# Redesigning a minibinder for a PepSY domain-containing protein

The target was a PepSY domain-containing protein from Rhizobiaceae.

Target sequence, possibly a single domain: MAAALLLAGCQSAPESRTTARPSRQAAPADLQLICANAVVPRAAGARIRPTRSSQIDARRYSVDVDAGGRKFNCIIDTSGRVRSVRPA

Starting binder: MRREIRDALERLIRRYAPGDGEQLNVSEEEARALYEAALEADPARRRLAAGRQVFAFRFRDKSGREYEIAALIVRRGDSLSADFMIPRQ

Structure prediction before any mutation:
């Protein structure tokens, strides 16, 4: 279900590893920036902007990144390691 | 947070047009302000000796508006550079 949860402060002791339902649990800002930076070599100087992200399991986030209209998907560990960057 | 750093961050945020979430490369002075702010926000955080590190911290401007800021800081010898972002949402 795509219910929008506006949890500005991730308050609930985040046992977020069960379902990939953490709908709209955006990645922390540092992880989004790491993903954006990983897209830079593919961007040809275009503006880079993370557009959405979600936690897909206990250790990984998916971050969608727009670069001048081209879309990429970045998979990143909670530790900050980029696992993949692919055209979306 | 020191006033000079706060003022520098406020100028940067105004120039950034926050709602867009775009990654921005900044001047060395701005990178230094971001770095110092990040260290003040988390005193346990280790200073960057060399290379690169990503920081995130909260910043409250004079009007009371709060931002979650991310910065990738790169240190090369005596110089600093940074990419800056305020993610959308």
């Amino acid at each position: 279900m795509a219910a929008a949860l506006l949890l500005a402060g991730c308050q609930s002791a985040p046992e977020s590893r069960t379902t990939a339902r953490p709908s709209r649990q955006a990645a922390p800002a540092d992880l989004q920036l790491i993903c954006a930076n990983a897209v830079v070599p593919r961007a040809a100087g275009a503006r880079i902007r993370p557009t959405r992200s979600s936690q897909i399991d206990a250790r990984r986030y998916s971050v969608d990144v727009d670069a001048g209209g081209r879309k990429f998907n970045c998979i990143i560990d909670t530790s900050g390691r980029v696992r993949s960057v692919r055209p979306a | 947070m020191r006033r000079e750093i706060r003022d520098a961050l406020e100028r940067l945020i105004r120039r950034y047009a926050p709602g867009d979430g775009e990654q921005l490369n900044v001047s060395e002075e701005e990178a230094r302000a971001l770095y110092e702010a990040a260290l003040e926000a988390d005193p346990a955080r280790r200073r960057l000796a060399a290379g690169r590190q990503v920081f995130a911290f909260r910043f409250r401007d004079k009007s009371g508006r709060e931002y979650e800021i991310a910065a990738l800081i790169v240190r090369r010898g005596d110089s600093l550079s940074a990419d800056f972002m305020i993610p959308r949402q």

Every structure and every shift in binding here was predicted by computation, and none was measured.

## The binder's loops and second strand

The first trial made the change Ala49→Phe, at a binder loop position with no steady contact with the target. The binder bearing it was predicted to underperform the starting design. The ring found no lasting partner, and elsewhere binder Asp20 lost its salt bridge to target Arg49, though that loss was not necessarily the cause.

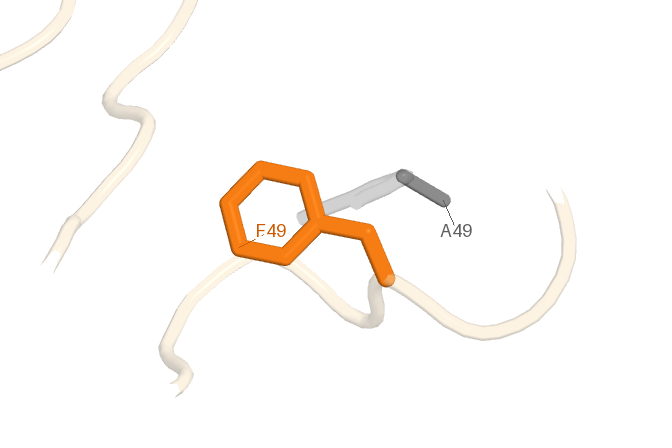
Ala49→Phe, with the old binder laid onto the new pose, the old side chain gray and the new one orange; target residues, blue in close-ups, are too distant to appear. These views use one predicted model apiece and draw its polar contacts as dashes; the text counts only contacts that most of the models share.

Next came Gly19→Glu, at another loop position that had no regular contact with the target. Its computed effect on binding was unfavorable. The glutamate engaged nothing on the target, and while binder Val54 gained packing against target Leu33, binder Gln23 lost its backbone hydrogen bond to target Ile48. Glycine permits unusual backbone angles, so removing it may have disturbed the loop that presented that bond.

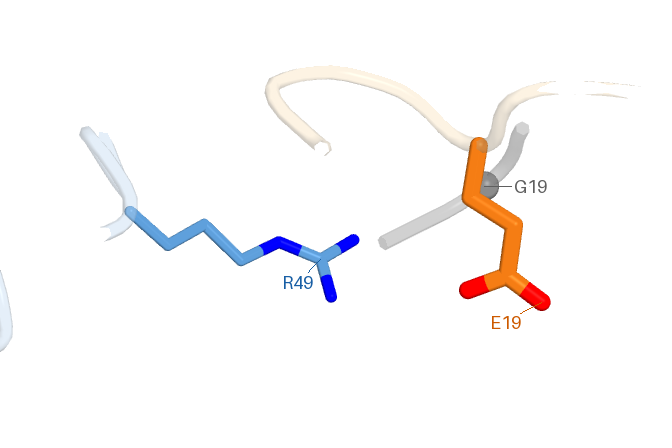
Gly19→Glu, shown with target Arg49.

Ala70→Val took us to the binder's second strand, where alanine rested against target Ala29 and Leu33. Predicted binding was greatly weakened relative to the starting design, and the binder could no longer be placed reliably on the target. Valine adds just two methyl groups, which suggested very little spare room between this strand and the target helix.

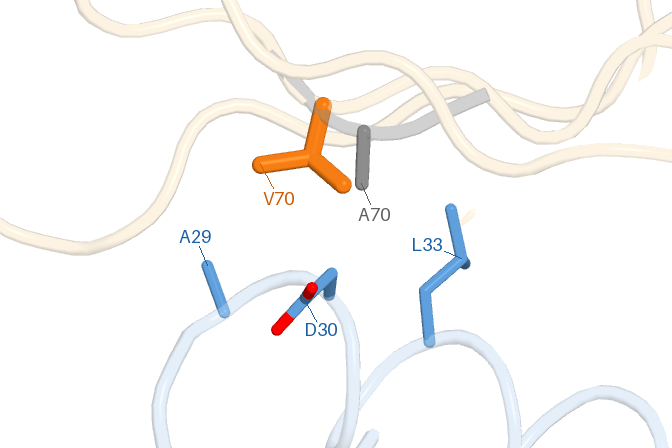
Ala70→Val beside target Ala29, Asp30 and Leu33.

Gln89→Lys altered the binder's C-terminal residue, which had no settled partner on the target. With this change applied, binding was expected to stay about the same. The lysine made no steady contact either. The salt bridge from binder Asp20 to target Arg49 disappeared again, this time without evident cost, hinting that it contributed little. The starting design remained the best design so far.

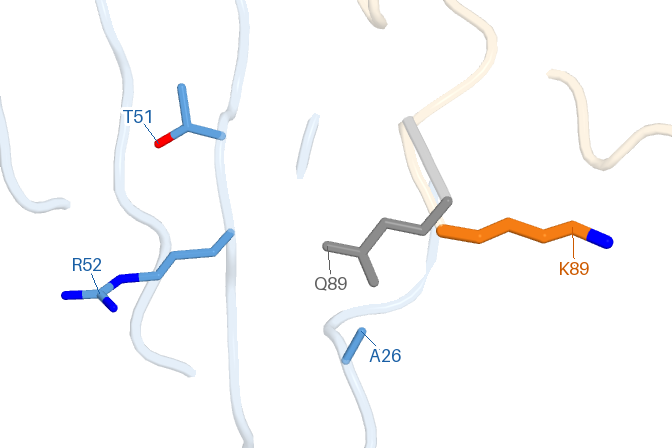
Gln89→Lys with target Ala26, Thr51 and Arg52.

## Polar contacts and the binder's helices

Asp20→Leu replaced the very aspartate that paired with target Arg49. Set against the starting design, this variant was superior in modelled binding, and it was carried forward. Leucine only grazed Arg49, but binder Gln23 now packed against target Ala36 and hydrogen-bonded to the backbone of target Asn37. The benefit may therefore have been indirect, with the loop settling closer to the target helix.

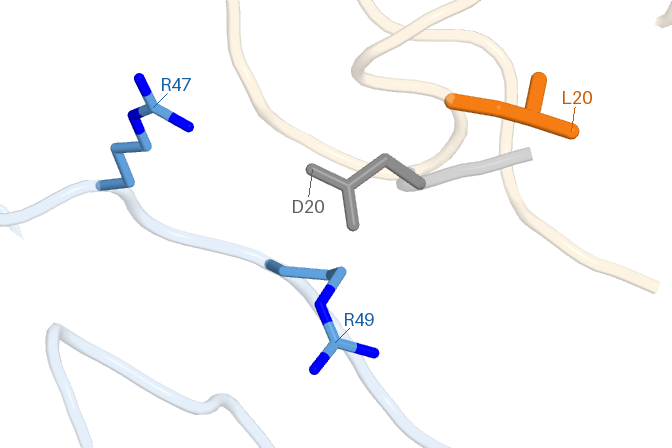
Asp20→Leu near target Arg47 and Arg49.

On that background, Glu68→Gln removed a charge from a second-strand residue that lay against target Ala29. Predicted affinity went sharply down. Glutamine still lay against Ala29, so the contacts did not explain the drop. In the starting design, however, the glutamate had hydrogen-bonded to the Ala29 backbone. Backbone NH groups at the beginning of a helix welcome a negative charge, which a neutral amide perhaps could not replace.

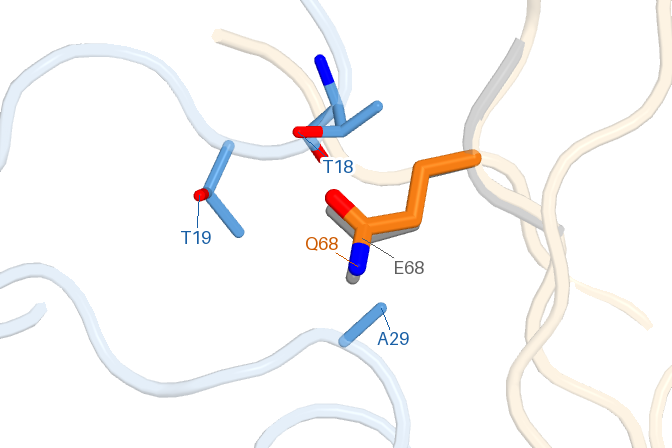
Glu68→Gln with target Thr18, Thr19 and Ala29, the old binder laid onto the new pose.

Gln23→Tyr brought us back to the binder's loop. The glutamine touched target Leu33 and Ala36, hydrogen-bonded to the Asn37 backbone, and paired its own backbone with that of Ile48. The binder bearing tyrosine was predicted to outperform the best design so far, and later trials carried both Leu20 and Tyr23.

Tyrosine kept the backbone pairing and the earlier packing, spread onto target Asn37, Val40 and Ile48, and hydrogen-bonded to Asn37. A broad ring with a polar tip plausibly suited this largely nonpolar patch with an amide beside it. That apparently outweighed the loss of the hydrogen bond between binder Asp83 and target Asn37.

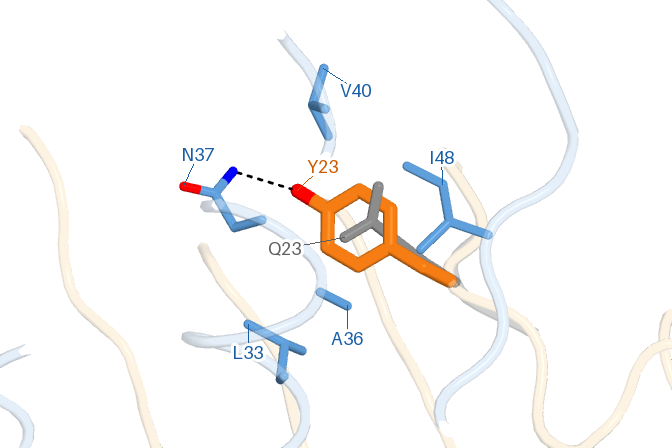
Gln23→Tyr among target Leu33, Ala36, Asn37, Val40 and Ile48.

Arg15→Lys fell in the binder's first helix, where arginine had no sustained contact with the target. Its computed effect on binding was essentially nil, and it was not kept. Lysine also stayed clear of the target, so exchanging one positive side chain for another probably disturbed little.

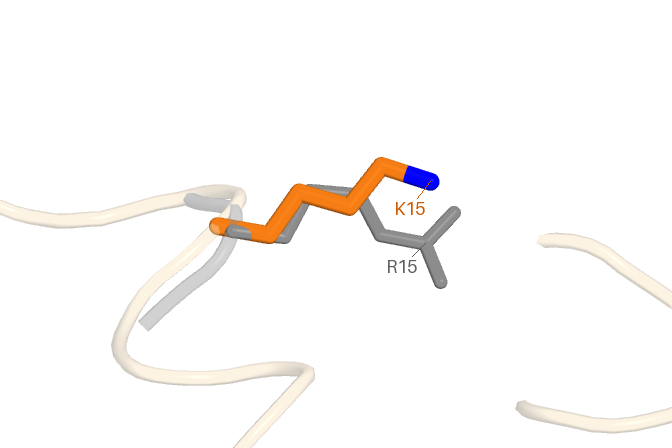
Arg15→Lys, the old binder laid onto the new pose, with no target residue near enough to draw.

In the binder's second helix, Ala41→Ser changed another residue without a steady target partner. Predicted binding was much weaker than for the best design so far, and no dependable arrangement of the complex emerged. The contacts offered no explanation. Serine is more polar and less helix-friendly than alanine, so the binder's own fold may have suffered.

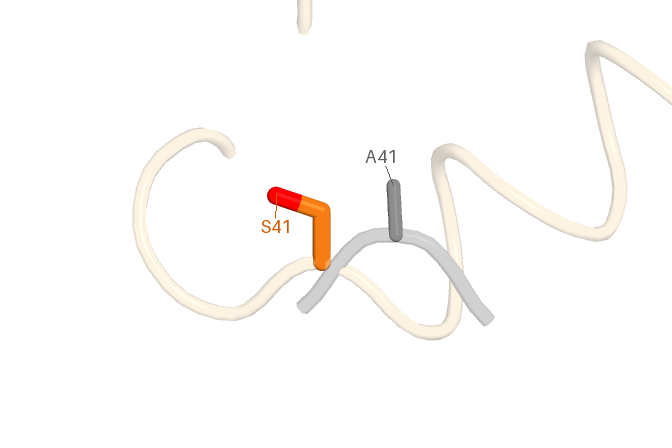
Ala41→Ser, with no target residue close enough to show.

## The strands facing target Leu33

Ala70→Tyr returned to the binder alanine that sat against target Ala29 and Leu33. With tyrosine in place, binding was expected to be greatly reduced. The binder's position on the target became uncertain. As with valine, crowding was the likely reason, since a ring here would have to fit between two closely apposed surfaces.

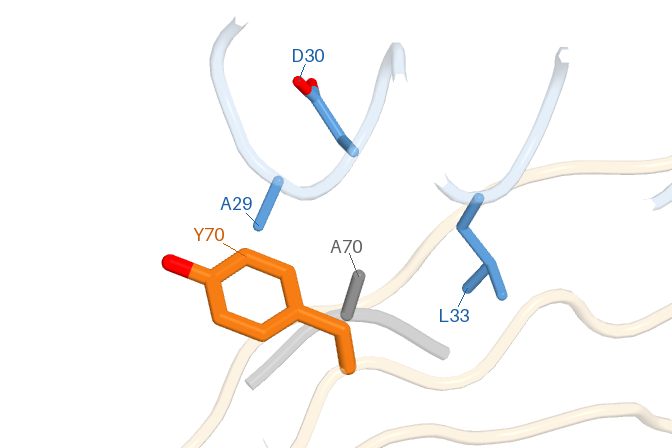
Ala70→Tyr beside target Ala29, Asp30 and Leu33.

On the binder's third strand, Met85→Arg replaced a side chain nestled against target Gln32, Leu33 and Pro50. Compared with the best design so far, the variant was far inferior in modelled binding, and it gave no trustworthy docking. Methionine is flexible and nonpolar, whereas arginine probably forced a charge into a mostly greasy site, with the positive target Arg49 nearby.

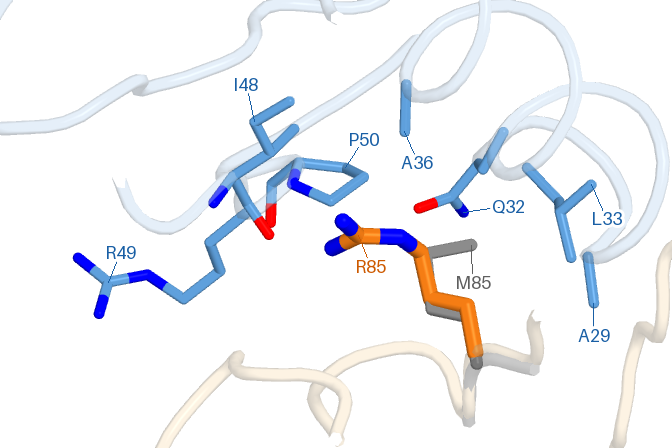
Met85→Arg, the variant laid onto the earlier design's pose, with target residues including Gln32, Leu33, Arg49 and Pro50.

Ala71→Arg changed a second-strand residue that only brushed target Leu33. Predicted affinity fell steeply, and the complex was too uncertain for new contacts to be read. Side chains alternate sides along a strand, so with binder Ala70 facing the target, Ala71 probably faced the binder's interior, an awkward place for a long, charged residue.

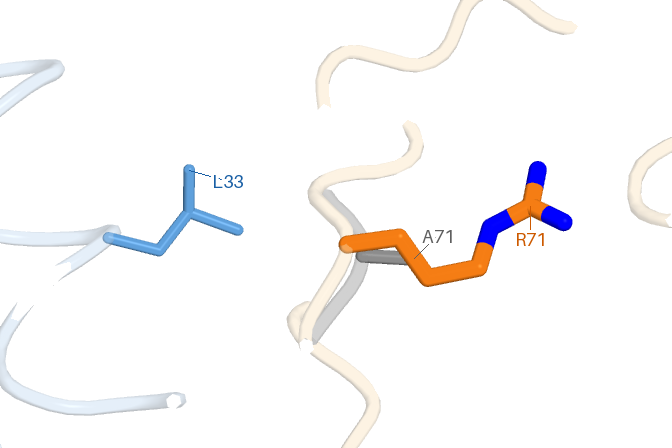
Ala71→Arg with target Leu33.

Ala70→Ile put a branched, nonpolar side chain where alanine met target Ala29 and Leu33. The binder bearing it was predicted to fall far short of the best design so far. Isoleucine touched target Ala29, Asp30 and Leu33, while binder Arg46 gained a salt bridge to Asp30 and hydrogen bonds to the target backbone at Thr78 and Ser79.

But binder Ala56 came away from target Asp30, and binder Glu68 lost both its packing and its hydrogen bond to target Ala29. The extra bulk seemed to have levered the sheet out of position, and the new contacts did not compensate.

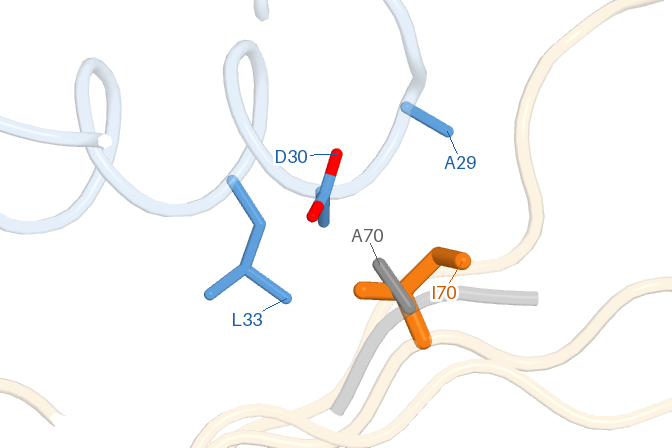
Ala70→Ile beside target Ala29, Asp30 and Leu33.

Phe84→Ser, on the third strand, removed a ring that made only glancing contact with target Leu33. The computed effect on binding was strongly unfavorable, with no reliable placement of the binder. So light a contact could hardly account for this. More likely, the phenylalanine filled the binder's core and supported the strand carrying Met85.

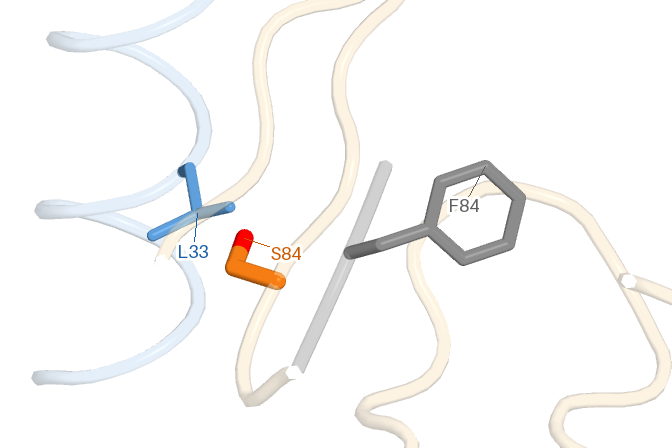
Phe84→Ser with target Leu33, the variant laid onto the earlier design's pose.

Ala71→Asp brought a negative charge to the binder position that skimmed target Leu33. Predicted binding was greatly weakened relative to the best design so far, and again no convincing complex emerged. Both signs of charge had now fared badly here, consistent with a sheltered site suited to a small, nonpolar residue.

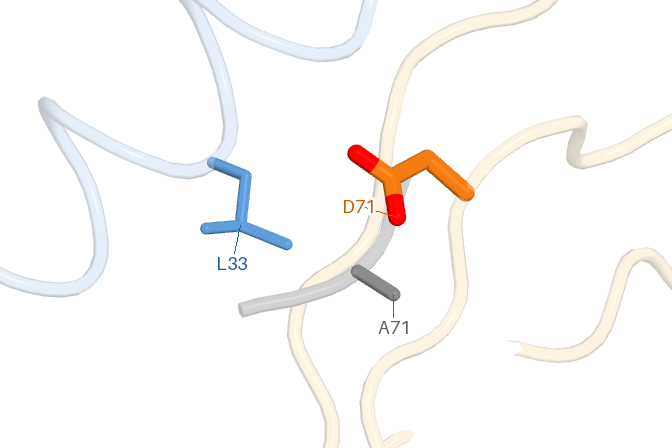
Ala71→Asp with target Leu33, the variant laid onto the earlier design's pose.

## Around target Asn37 and Ile48

Tyr23→Ile replaced the binder ring that covered target Leu33, Ala36, Asn37, Val40 and Ile48. With this change applied, binding was expected to be reduced. Isoleucine retained the packing against Leu33, Ala36 and Ile48, along with the backbone pairing, but lost Val40 and both interactions with Asn37. Being hydrophobic was apparently not enough without tyrosine's reach or its hydroxyl group.

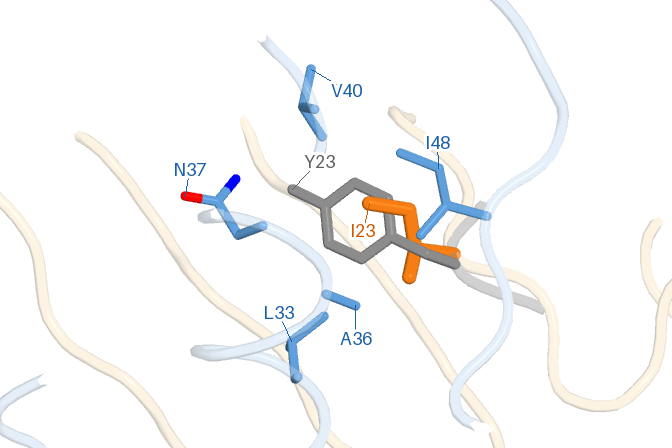
Tyr23→Ile among target Leu33, Ala36, Asn37, Val40 and Ile48.

Next door, Glu22→Val changed a residue that both leaned on target Arg47 and formed a salt bridge with it. Set against the best design so far, the variant was about equal in modelled binding, so glutamate stayed. Valine kept the packing without the charge pair. Elsewhere, the binder's own Arg47 gained a salt bridge to target Asp30, packing against Leu31 and a hydrogen bond to the Thr78 backbone. Either the original salt bridge mattered little, or these gains offset its loss.

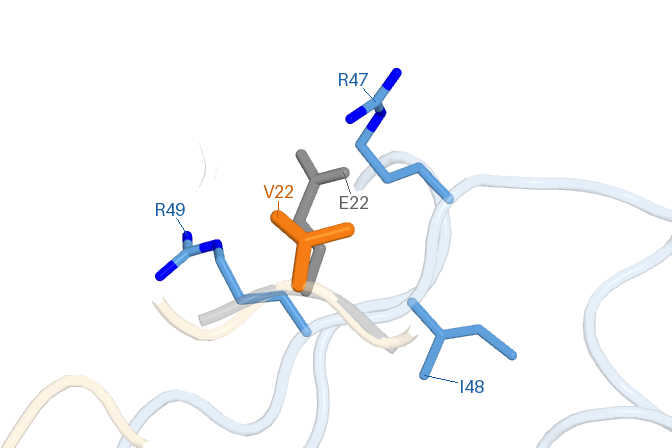
Glu22→Val with target Arg47, Ile48 and Arg49.

Gly21→Leu added a side chain where the binder's loop lightly touched target Ile48, Arg49 and Pro50. Predicted affinity dropped a long way, and the binder had no well-defined position on the target. The loop probably needed glycine's small size or backbone freedom to pass so near the target strand.

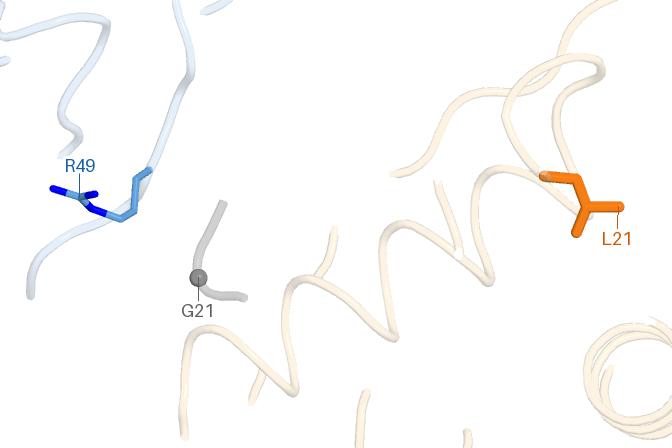
Gly21→Leu with target Arg49, the variant laid onto the earlier design's pose.

Arg52→His, on the binder's first strand, replaced a residue hydrogen-bonded to target Asn37. The binder bearing it was predicted to perform much like the best design so far, and the change was not adopted. Histidine made no lasting target contact, which suggested that this hydrogen bond was dispensable.

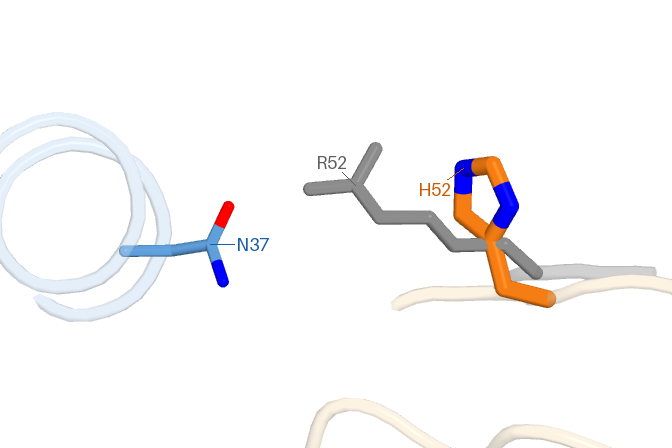
Arg52→His with target Asn37.

## The interface as a whole

The best design overall carried Asp20→Leu/Gln23→Tyr. Its predicted binding was far better than that of the starting design, and its interface was modelled with confidence.

Final binder: MRREIRDALERLIRRYAPGLGEYLNVSEEEARALYEAALEADPARRRLAAGRQVFAFRFRDKSGREYEIAALIVRRGDSLSADFMIPRQ

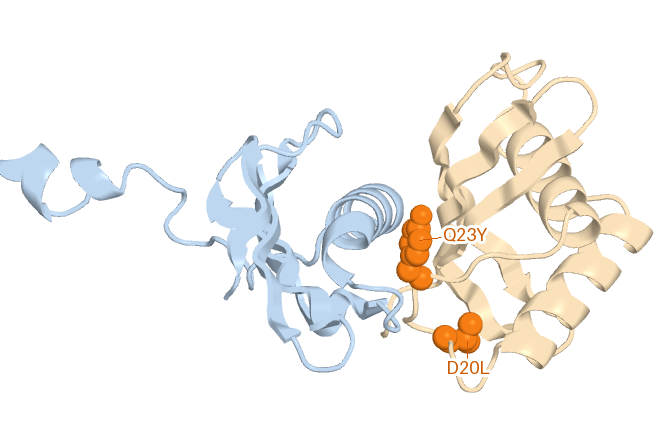
The final complex, with the target pale blue, the binder pale orange, and the side chains that differ from the start as orange spheres.

So what did this target want? The predictions favored a binder that laid its sheet against the target helix around Leu33 and paired a loop backbone with target Ile48. In that loop, tyrosine did best of the residues tried at position 23, spanning the target's helix and strand. Leucine was preferred to aspartate at position 20, and glycine to the replacements tried at 19 and 21.

On the binder's sheet, the predictions favored a small alanine at 70, a negatively charged glutamate at 68 beside target Ala29, and a flexible, nonpolar methionine at 85. Binder Val54, Ala56, Leu72 and Pro87 added packing but were never varied. The polar contacts of binder Glu22 and Arg52 could each be given up with little computed effect.

The things to avoid were bulk at binder positions 21 and 70, charge at 71, arginine at 85, and loss of the charge at 68. The predictions also favored keeping binder Ala41 and Phe84, which had little or no contact with the target but probably held the binding surface in shape.